Our target is a putative quinol monooxygenase from Klebsiella.

Target sequence: MNINIVVFIYPEESFFDEMIFLFKKLKHQTDKEDGCLQFDVYLHEEKFILIEKWENQQSIDTHMSKDYTQNFIGDTKPHIIKTEVYRLKGL

Starting antibody Fv, heavy and light variable domains: VH: EVQLVESGGGLVQPGGSLRLSCAASGFKKGVYYDHWVRQAPGKGLEWVAEFWSHKNEAYYADSVKGRFTISADTSKNTAYLQMNSLRAEDTAVYYCARQVFYIGDDTNDWETYYWGQGTLVTVSS VL: DIQMTQSPSSLSASVGDRVTITCRASQSIYYNLAWYQQKPGKAPKLLIYSADRLKSGVPSRFSGSRSGTDFTLTISSLQPEDFATYYCQQLRYYPFTFGQGTKVEIK

Computed backbone of the complex, before any changes:
Amino acid sequence: MNINIVVFIYPEESFFDEMIFLFKKLKHQTDKEDGCLQFDVYLHEEKFILIEKWENQQSIDTHMSKDYTQNFIGDTKPHIIKTEVYRLKGL
Amino acid sequence: EVQLVESGGGLVQPGGSLRLSCAASGFKKGVYYDHWVRQAPGKGLEWVAEFWSHKNEAYYADSVKGRFTISADTSKNTAYLQMNSLRAEDTAVYYCARQVFYIGDDTNDWETYYWGQGTLVTVSS
Amino acid sequence: DIQMTQSPSSLSASVGDRVTITCRASQSIYYNLAWYQQKPGKAPKLLIYSADRLKSGVPSRFSGSRSGTDFTLTISSLQPEDFATYYCQQLRYYPFTFGQGTKVEIK
């Protein structure tokens, strides 16, 4: 069963433009992963919204272990006000 | 089962050294920040250090900077806290804790913290 | 360093009471605050992360909230097993300081 995830990320206002750059880079790298079925990043007001779909949990685990994912989290963590992650159930 | 187990505590004289170990098991891959937190007898919690193994970066509380050093052996899934020039005020139970950022299949918890049981260090003549 | 002023330092309450514990940060830490419960002789246990998110498996009588630099842990109906010391910790800026703790005693 595919895994659907939505993520809300609220950065500091001063970091917003840098966050756009970092997300474009992360999307480019993540789209190439075998188990990544969808990785889309959107803007809405003061936040970024990630719409993700993965083949299975192992695909997510692999993604979380990638150097570029680790670097993204480390580089952005000091500049994030709040992160919300929701694993979605289909109807 | 996810587990952190500290070891290496004991009695040591002022000016002495000890090395604490934190053995980790059962963790899935994710983004980890490993912490040491101490608690003197009858006192509150005090943050001591953080280690991020991905970039081999360490940060220390001012009270221990220059005396304590974090290291890790990834082949053994074990972190170490080398404590030198120990003082009476270093007497405490030392906890290792792992902060994990992870998207799991059973919760909506982006962030969680795992703690070991603690190991007692007593610095006394 | 960010000071975390936790209050009260201790309290006594009856089973079923609503209990409120506060932490004030000396500057903005956004939502980067955790609440822990610690029972005698045990390691701390995470209750609330990101100021207001309940850790899975923690009873729903626990909740957290933020208003600016003021953070609140609430126990809606105190139970006998809630006898413990509670700590907040800010996780925004080094060093990651704790509040002084609040000891909750059951009458």
């Amino acid at each position: 069963m595919n895994i659907n995830i939505v993520v809300f990320i609220y950065p500091e206002e001063s970091f917003f433009d840098e966050m756009i750059f970092l997300f474009k880079k992360l999307k480019h790298q993540t789209d190439k992963e075998d188990g990544c079925l969808q990785f889309d990043v959107y803007l809405h007001e003061e936040k970024f919204i990630l719409i993700e779909k993965w083949e299975n949990q192992q695909s997510i685990d692999t993604h979380m272990s990638k150097d570029y994912t680790q670097n993204f989290i480390g580089d952005t963590k000091p500049h994030i006000i709040k992160t919300e992650v929701y694993r979605l159930k289909g109807l | 089962e996810v587990q952190l187990v500290e070891s290496g505590g004991g009695l040591v004289q002022p000016g002495g050294s000890l090395r604490l170990s934190c053995a980790a098991s059962g963790f899935k891959k994710g983004v980890y920040y490993d912490h040491w937190v101490r608690q003197a007898p009858g006192k509150g919690l005090e943050w001591v250090a953080e280690f991020w193994s991905h970039k081999n970066e360490a940060y220390y509380a001012d009270s221990v900077k220059g005396r304590f050093t974090i290291s890790a052996d990834t082949s053994k899934n074990t972190a170490y806290l080398q404590m030198n020039s120990l003082r009476a005020e270093d007497t405490a139970v030392y906890y290792c804790a792992r902060q994990v950022f992870y998207i799991g299949d059973d919760t909506n918890d982006w962030e969680t913290y795992y703690w070991g049981q603690g190991t007692l260090v007593t610095v006394s003549s | 360093d960010i000071q975390m002023t936790q209050s009260p330092s201790s309290l006594s309450a009856s089973v079923g009471d609503r209990v409120t514990i506060t932490c004030r940060a000396s500057q903005s830490i956004y939502y980067n605050l955790a609440w822990y419960q610690q029972k005698p002789g045990k390691a701390p246990k995470l209750l609330i992360y990101s100021a207001d998110r309940l850790k899975s498996g923690v009873p729903s009588r626990f909740s957290g909230s933020r208003s600016g630099t003021d953070f609140t842990l609430t126990i809606s109906s105190l139970q006998p097993e809630d006898f413990a010391t509670y700590y907040c910790q800010q996780l925004r800026y080094y060093p990651f300081t704790f509040g002084q703790g609040t000891k909750v005693e059951i009458k």

Nothing here is measured in the lab: every structure and every outcome is a computed prediction.

We begin with H:Gly104Pro, where H: and L: mark the antibody's heavy and light chains, each numbered sequentially, and unprefixed residues belong to the target. This CDR-H3 glycine hydrogen-bonds through its backbone to Arg87. Computed binding stays about level. Proline gives up that bond and rests against Val85, while H:Ile103 reaches Met64 and other loop bonds to Gln57 and Asp61 disappear. The gains and losses may cancel, and we keep glycine.

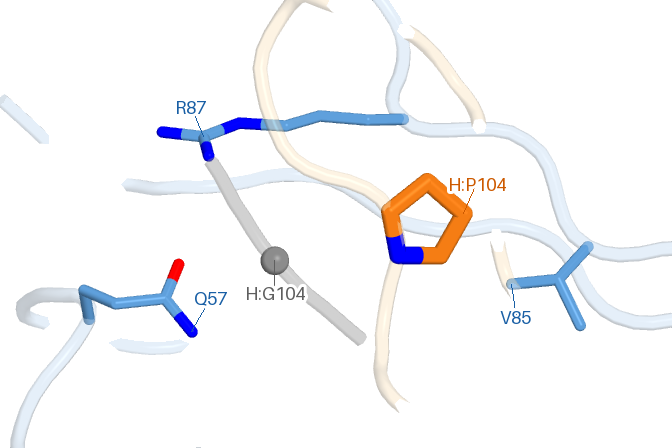
H:Gly104Pro near Gln57, Val85 and Arg87, with the old side chain gray, the new one orange and target residues blue. These views use one predicted model apiece and draw its polar contacts as dashes; the text follows the consensus of the predictions, so the two can differ.

In the same loop, H:Tyr102Ile replaces a tyrosine that hydrogen-bonds to Gln57 and Asp61 and lies against the latter. The mutant is predicted to bind about as well. Isoleucine makes no lasting contact, though other binder residues rearrange theirs, possibly compensating. The tyrosine stays.

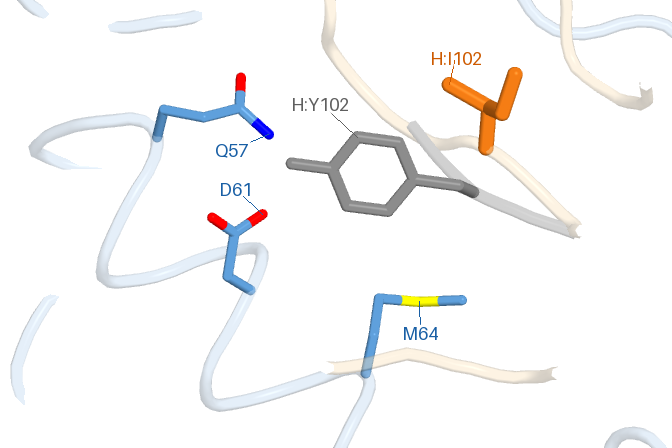
H:Tyr102Ile beside Gln57, Asp61 and Met64.

H:Tyr102Phe removes only the hydroxyl that bonds to Gln57 and Asp61. There is no clear predicted difference, and we leave it aside. Phenylalanine just grazes Met64. Together, these two mutants suggest that the tyrosine's bonds contribute little overall.

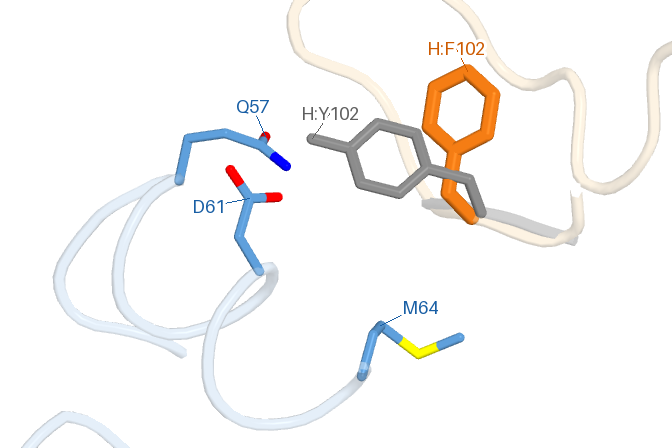
H:Tyr102Phe beside Gln57, Asp61 and Met64.

Over in CDR-L1, L:Tyr31Asp changes a ring that lies across Ile81 and Lys82 on a target strand. Computed binding goes down, so we keep tyrosine. Aspartate still meets Lys82, but loses Ile81 and forms no salt bridge. A short, charged side chain is probably a poor cover for this greasy surface.

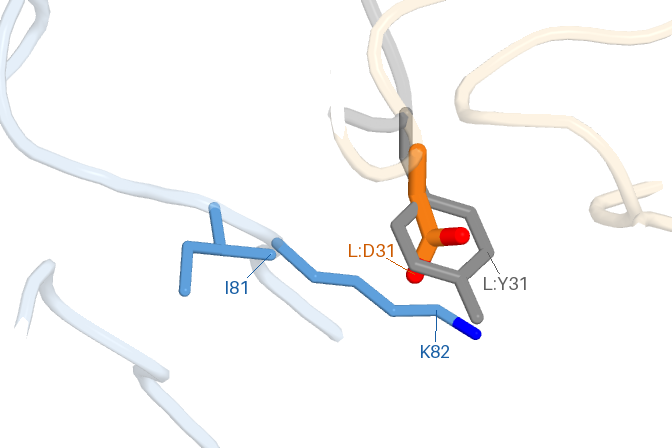
L:Tyr31Asp with Ile81 and Lys82.

Next door, L:Tyr30Leu replaces a tyrosine that touches Glu12 and Ile81 and hydrogen-bonds to the glutamate. This is a predicted loss, and we drop it. Leucine reaches both residues without the hydrogen bond. Is it the hydroxyl that is missed, or the ring?

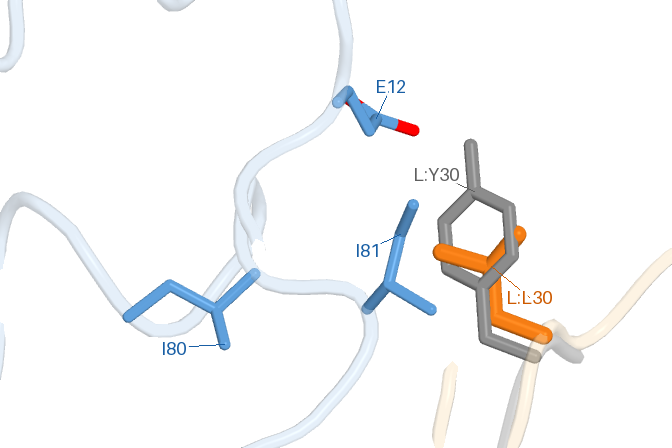
L:Tyr30Leu near Glu12, Ile80 and Ile81.

L:Tyr30Phe keeps the ring against Glu12 and Ile81 and removes the hydroxyl. Computed binding holds steady, and the change is not adopted. Phenylalanine retains both contacts, and L:Arg53 picks up a bond to the Val85 backbone. Since both replacements lack the hydroxyl, the flat aromatic ring seems to be what counts.

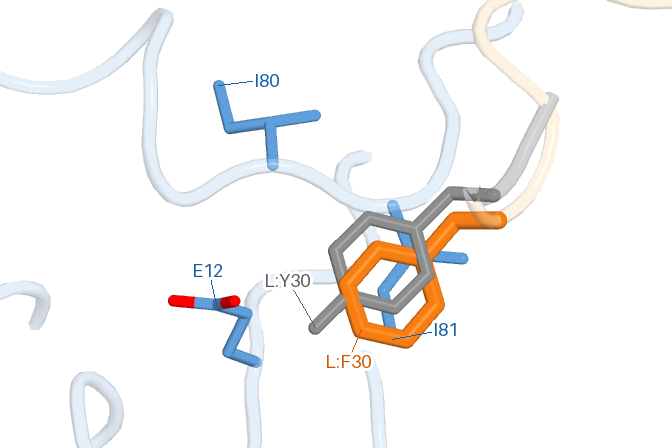
L:Tyr30Phe near Glu12, Ile80 and Ile81.

In CDR-H1, H:Tyr33Trp enlarges a ring resting on Lys77, in a target helix. The mutant is predicted to bind better and becomes the best design so far. Tryptophan keeps the same partner, and its broader face may cover the lysine's hydrocarbon stem more fully. Contacts elsewhere come and go, including H:Phe101 leaving Lys77, so that explanation is tentative.

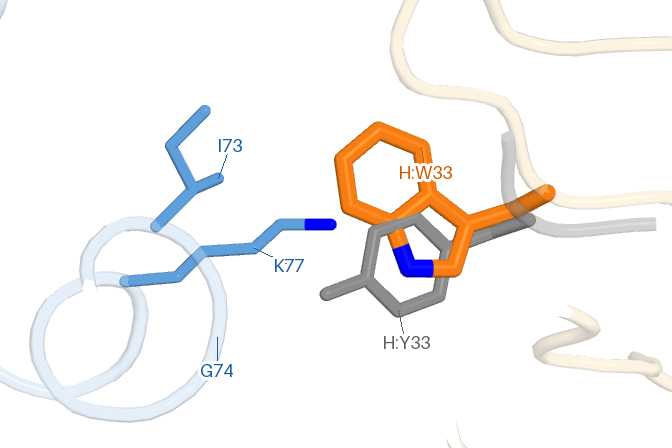
H:Tyr33Trp with Ile73, Gly74 and Lys77.

On that background comes H:Asp105Pro, at a CDR-H3 aspartate that now only brushes Arg87. Computed binding goes up, and we carry the proline forward. It settles against Gln57, while H:Trp33 extends to Gly74 and H:Phe101 returns to Lys77. Proline restricts the backbone, so it may hold the loop in a shape that suits the target.

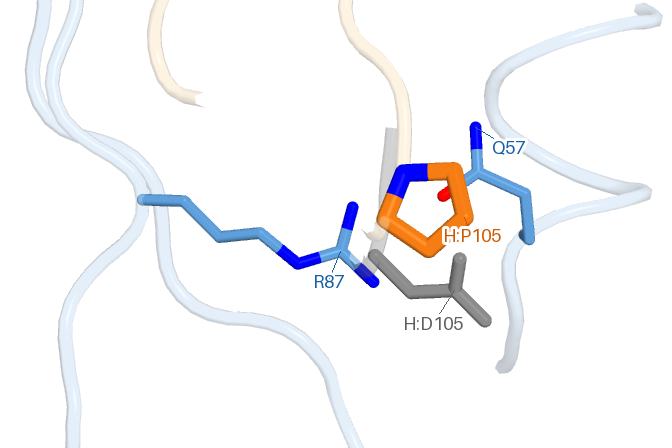
H:Asp105Pro with Gln57 and Arg87.

L:Tyr93Ser shrinks a CDR-L3 residue with no persistent hold on the target. The prediction hardly moves, and tyrosine stays. Serine makes no contact either, and although H:Trp33 adds Ile73, this position appears to matter little to the interface.

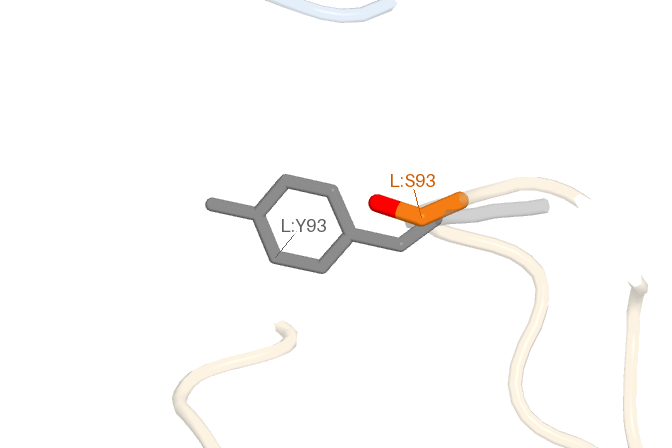
L:Tyr93Ser, with no target residue close enough to draw.

H:Ile103Val trims a CDR-H3 side chain that nestles against Ile5 and Val85, while its backbone bonds to Gln57. Predicted binding is much the same, so we retain isoleucine. Valine loses the hydrophobic contacts but keeps the backbone bond, suggesting that this patch need not be completely filled.

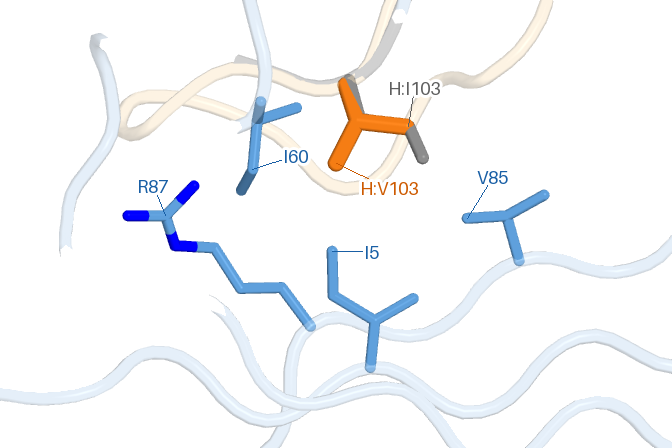
H:Ile103Val among Ile5, Ile60, Val85 and Arg87.

Further along the loop, H:Asn108Tyr replaces an asparagine that hydrogen-bonds to the Arg87 backbone. We see neither a predicted gain nor a loss, and keep asparagine. Tyrosine gives up the bond and only skims Val85, so that bond looks dispensable.

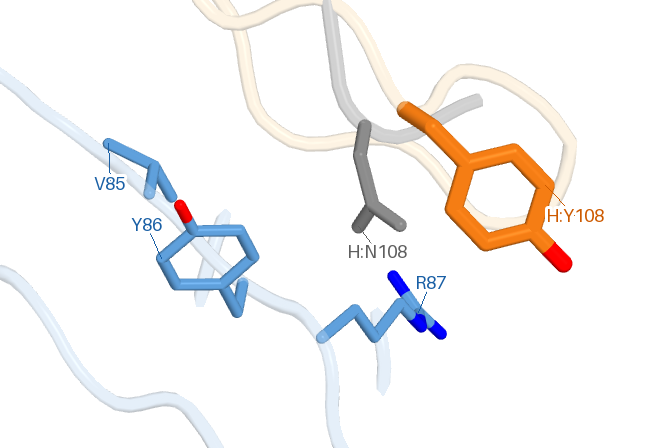
H:Asn108Tyr alongside Val85, Tyr86 and Arg87.

We return to L:Tyr30Phe, now with H:Trp33 and H:Pro105 in place. The tyrosine still bonds to Glu12 and touches it and Ile81. Computed binding is again essentially unchanged, and tyrosine stays. Phenylalanine preserves both contacts, this time with nothing gained elsewhere, which strengthens the case for the ring.

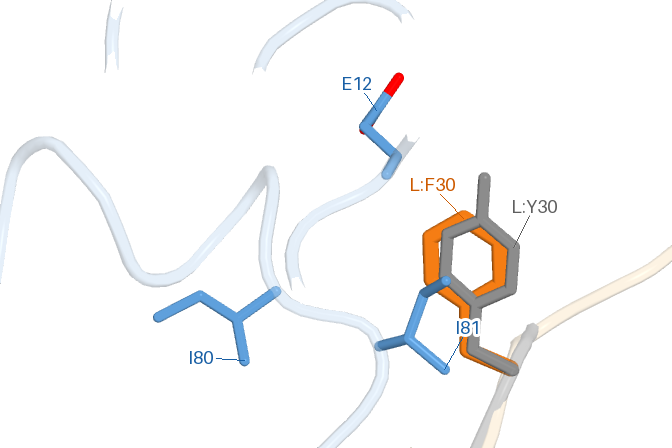
L:Tyr30Phe on the updated design, near Glu12, Ile80 and Ile81.

L:Tyr31Asp also comes around again. Here the tyrosine covers Ile81 and Lys82 and shares a backbone-to-backbone hydrogen bond with Ile81. The mutant is predicted to bind worse and is set aside. Aspartate scarcely reaches either residue, the backbone bond goes, and heavy-chain contacts with Gly74 and Ile5 slip away. The ring probably helps seat this loop against the strand.

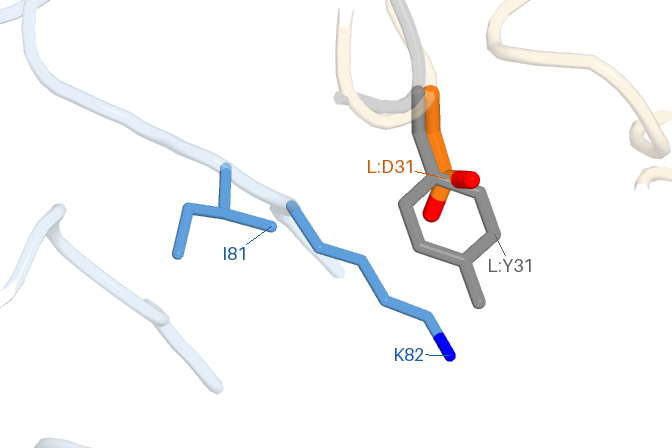
L:Tyr31Asp on the updated design, with Ile81 and Lys82.

Back in CDR-H1, H:Lys28Thr changes a lysine that has no stable partner on the target. The result is a predicted gain, which we keep. Threonine has no partner either, but neighbouring H:Lys29 now forms a salt bridge with Asp61, and H:Phe101 trades Lys77 for Met64. Contacts with Gly74 and Ile5 are lost. The benefit is presumably indirect, perhaps through the loop's shape.

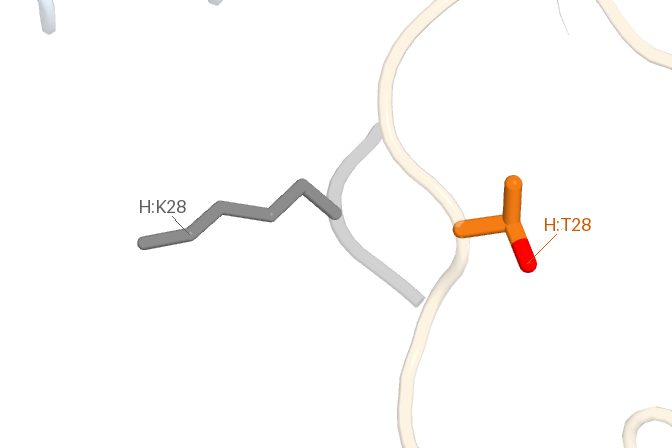
H:Lys28Thr, with no target residue close enough to draw.

H:Lys29Tyr/H:Tyr113Phe makes two changes together. The lysine holds that salt bridge to Asp61, while the CDR-H3 tyrosine stays clear of the target. Computed binding goes up, and both changes enter the best design so far. H:Tyr29 lies against Asp61 without the charge pairing, and H:Phe113 makes no contact. H:Trp33 regains Gly74, H:Ile103 regains Ile5, and H:Phe101 moves back to Lys77, as a few other contacts fade. The loops may sit better, but we cannot credit either change alone.

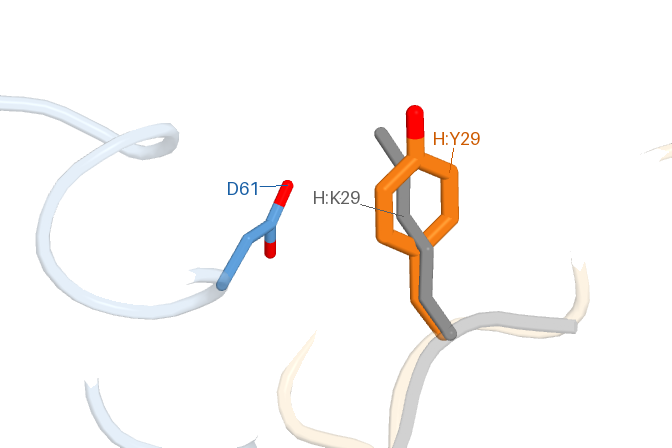
H:Lys29Tyr beside Asp61.

In CDR-L2, L:Arg53Gly removes a side chain that only skirts the strand from Thr83 to Tyr86. The mutant is predicted to bind about equally well, and arginine stays. Glycine makes no contact, but L:Asp52 forms a salt bridge with Lys82, which may offset what little is lost.

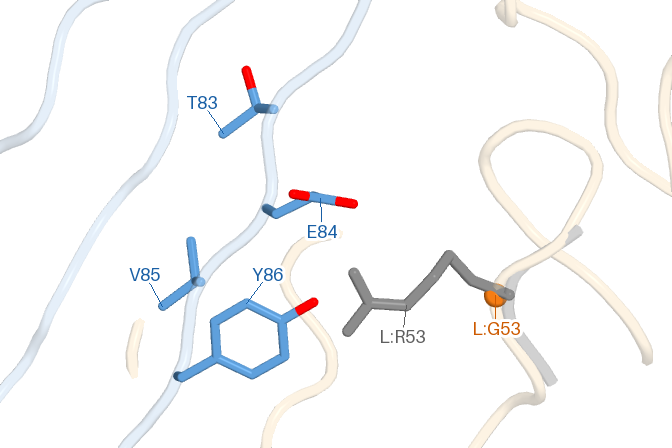
L:Arg53Gly near Thr83, Glu84, Val85 and Tyr86.

In CDR-H2, H:Trp52Phe shrinks a ring that sits over Gly74. Computed binding shows no real shift, so we keep tryptophan. Phenylalanine covers the same glycine, and L:Tyr30 adds a contact with Glu12. Glycine leaves the helix surface exposed, and apparently either ring can lie against it.

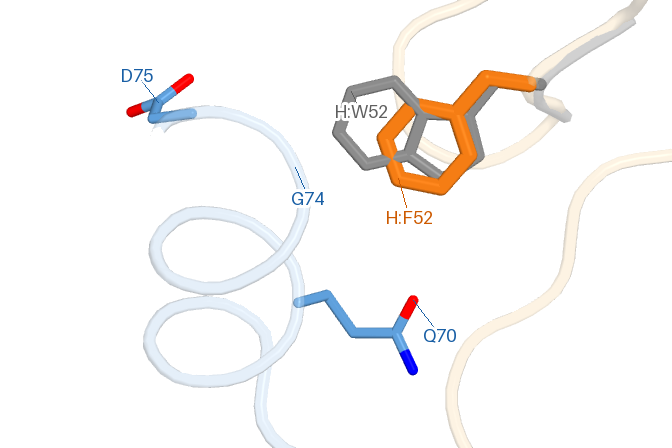
H:Trp52Phe near Gln70, Gly74 and Asp75.

The best design overall therefore carries H:Lys28Thr/H:Lys29Tyr/H:Tyr33Trp/H:Asp105Pro/H:Tyr113Phe. It is predicted to bind far better than the starting antibody, and its interface is modelled with confidence.

Final sequence: VH: EVQLVESGGGLVQPGGSLRLSCAASGFTYGVYWDHWVRQAPGKGLEWVAEFWSHKNEAYYADSVKGRFTISADTSKNTAYLQMNSLRAEDTAVYYCARQVFYIGPDTNDWETFYWGQGTLVTVSS VL: DIQMTQSPSSLSASVGDRVTITCRASQSIYYNLAWYQQKPGKAPKLLIYSADRLKSGVPSRFSGSRSGTDFTLTISSLQPEDFATYYCQQLRYYPFTFGQGTKVEIK

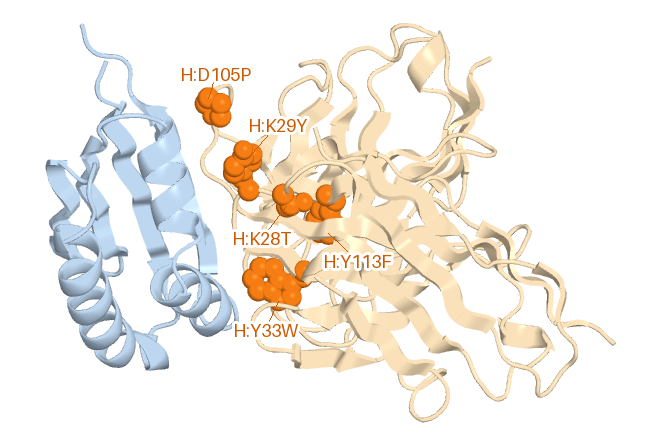
The whole final complex, with the target pale blue, the binder pale orange and side chains that differ from the start as orange spheres.

So what does this target want? The predictions favor aromatic cover on both its helical face and its strands. That means tryptophan at H:33 over Gly74 and Lys77, either tryptophan or phenylalanine at H:52, tyrosine or phenylalanine at L:30 beside Glu12 and Ile81, and tyrosine at L:31 across Ile81 and Lys82. They also favor proline at H:105 against Gln57, threonine at H:28 just off the interface, and H:Tyr29 together with H:Phe113.

In the modelled complex, H:Ile103 and H:Trp110 fill a largely hydrophobic patch around Met64 and Val85, with valine tolerated at H:103. H:His54 bonds to Asn71, H:Lys55 pairs with Asp75, and L:Arg92 pairs with Glu12, though these three and H:Trp110 are never varied here. The hydrogen bonds of H:Tyr102, H:Gly104 and H:Asn108 can each be given up at little predicted cost.

What the predictions warn against is stripping the rings from CDR-L1: avoid leucine at L:30, and avoid aspartate at L:31, even with a target lysine close by.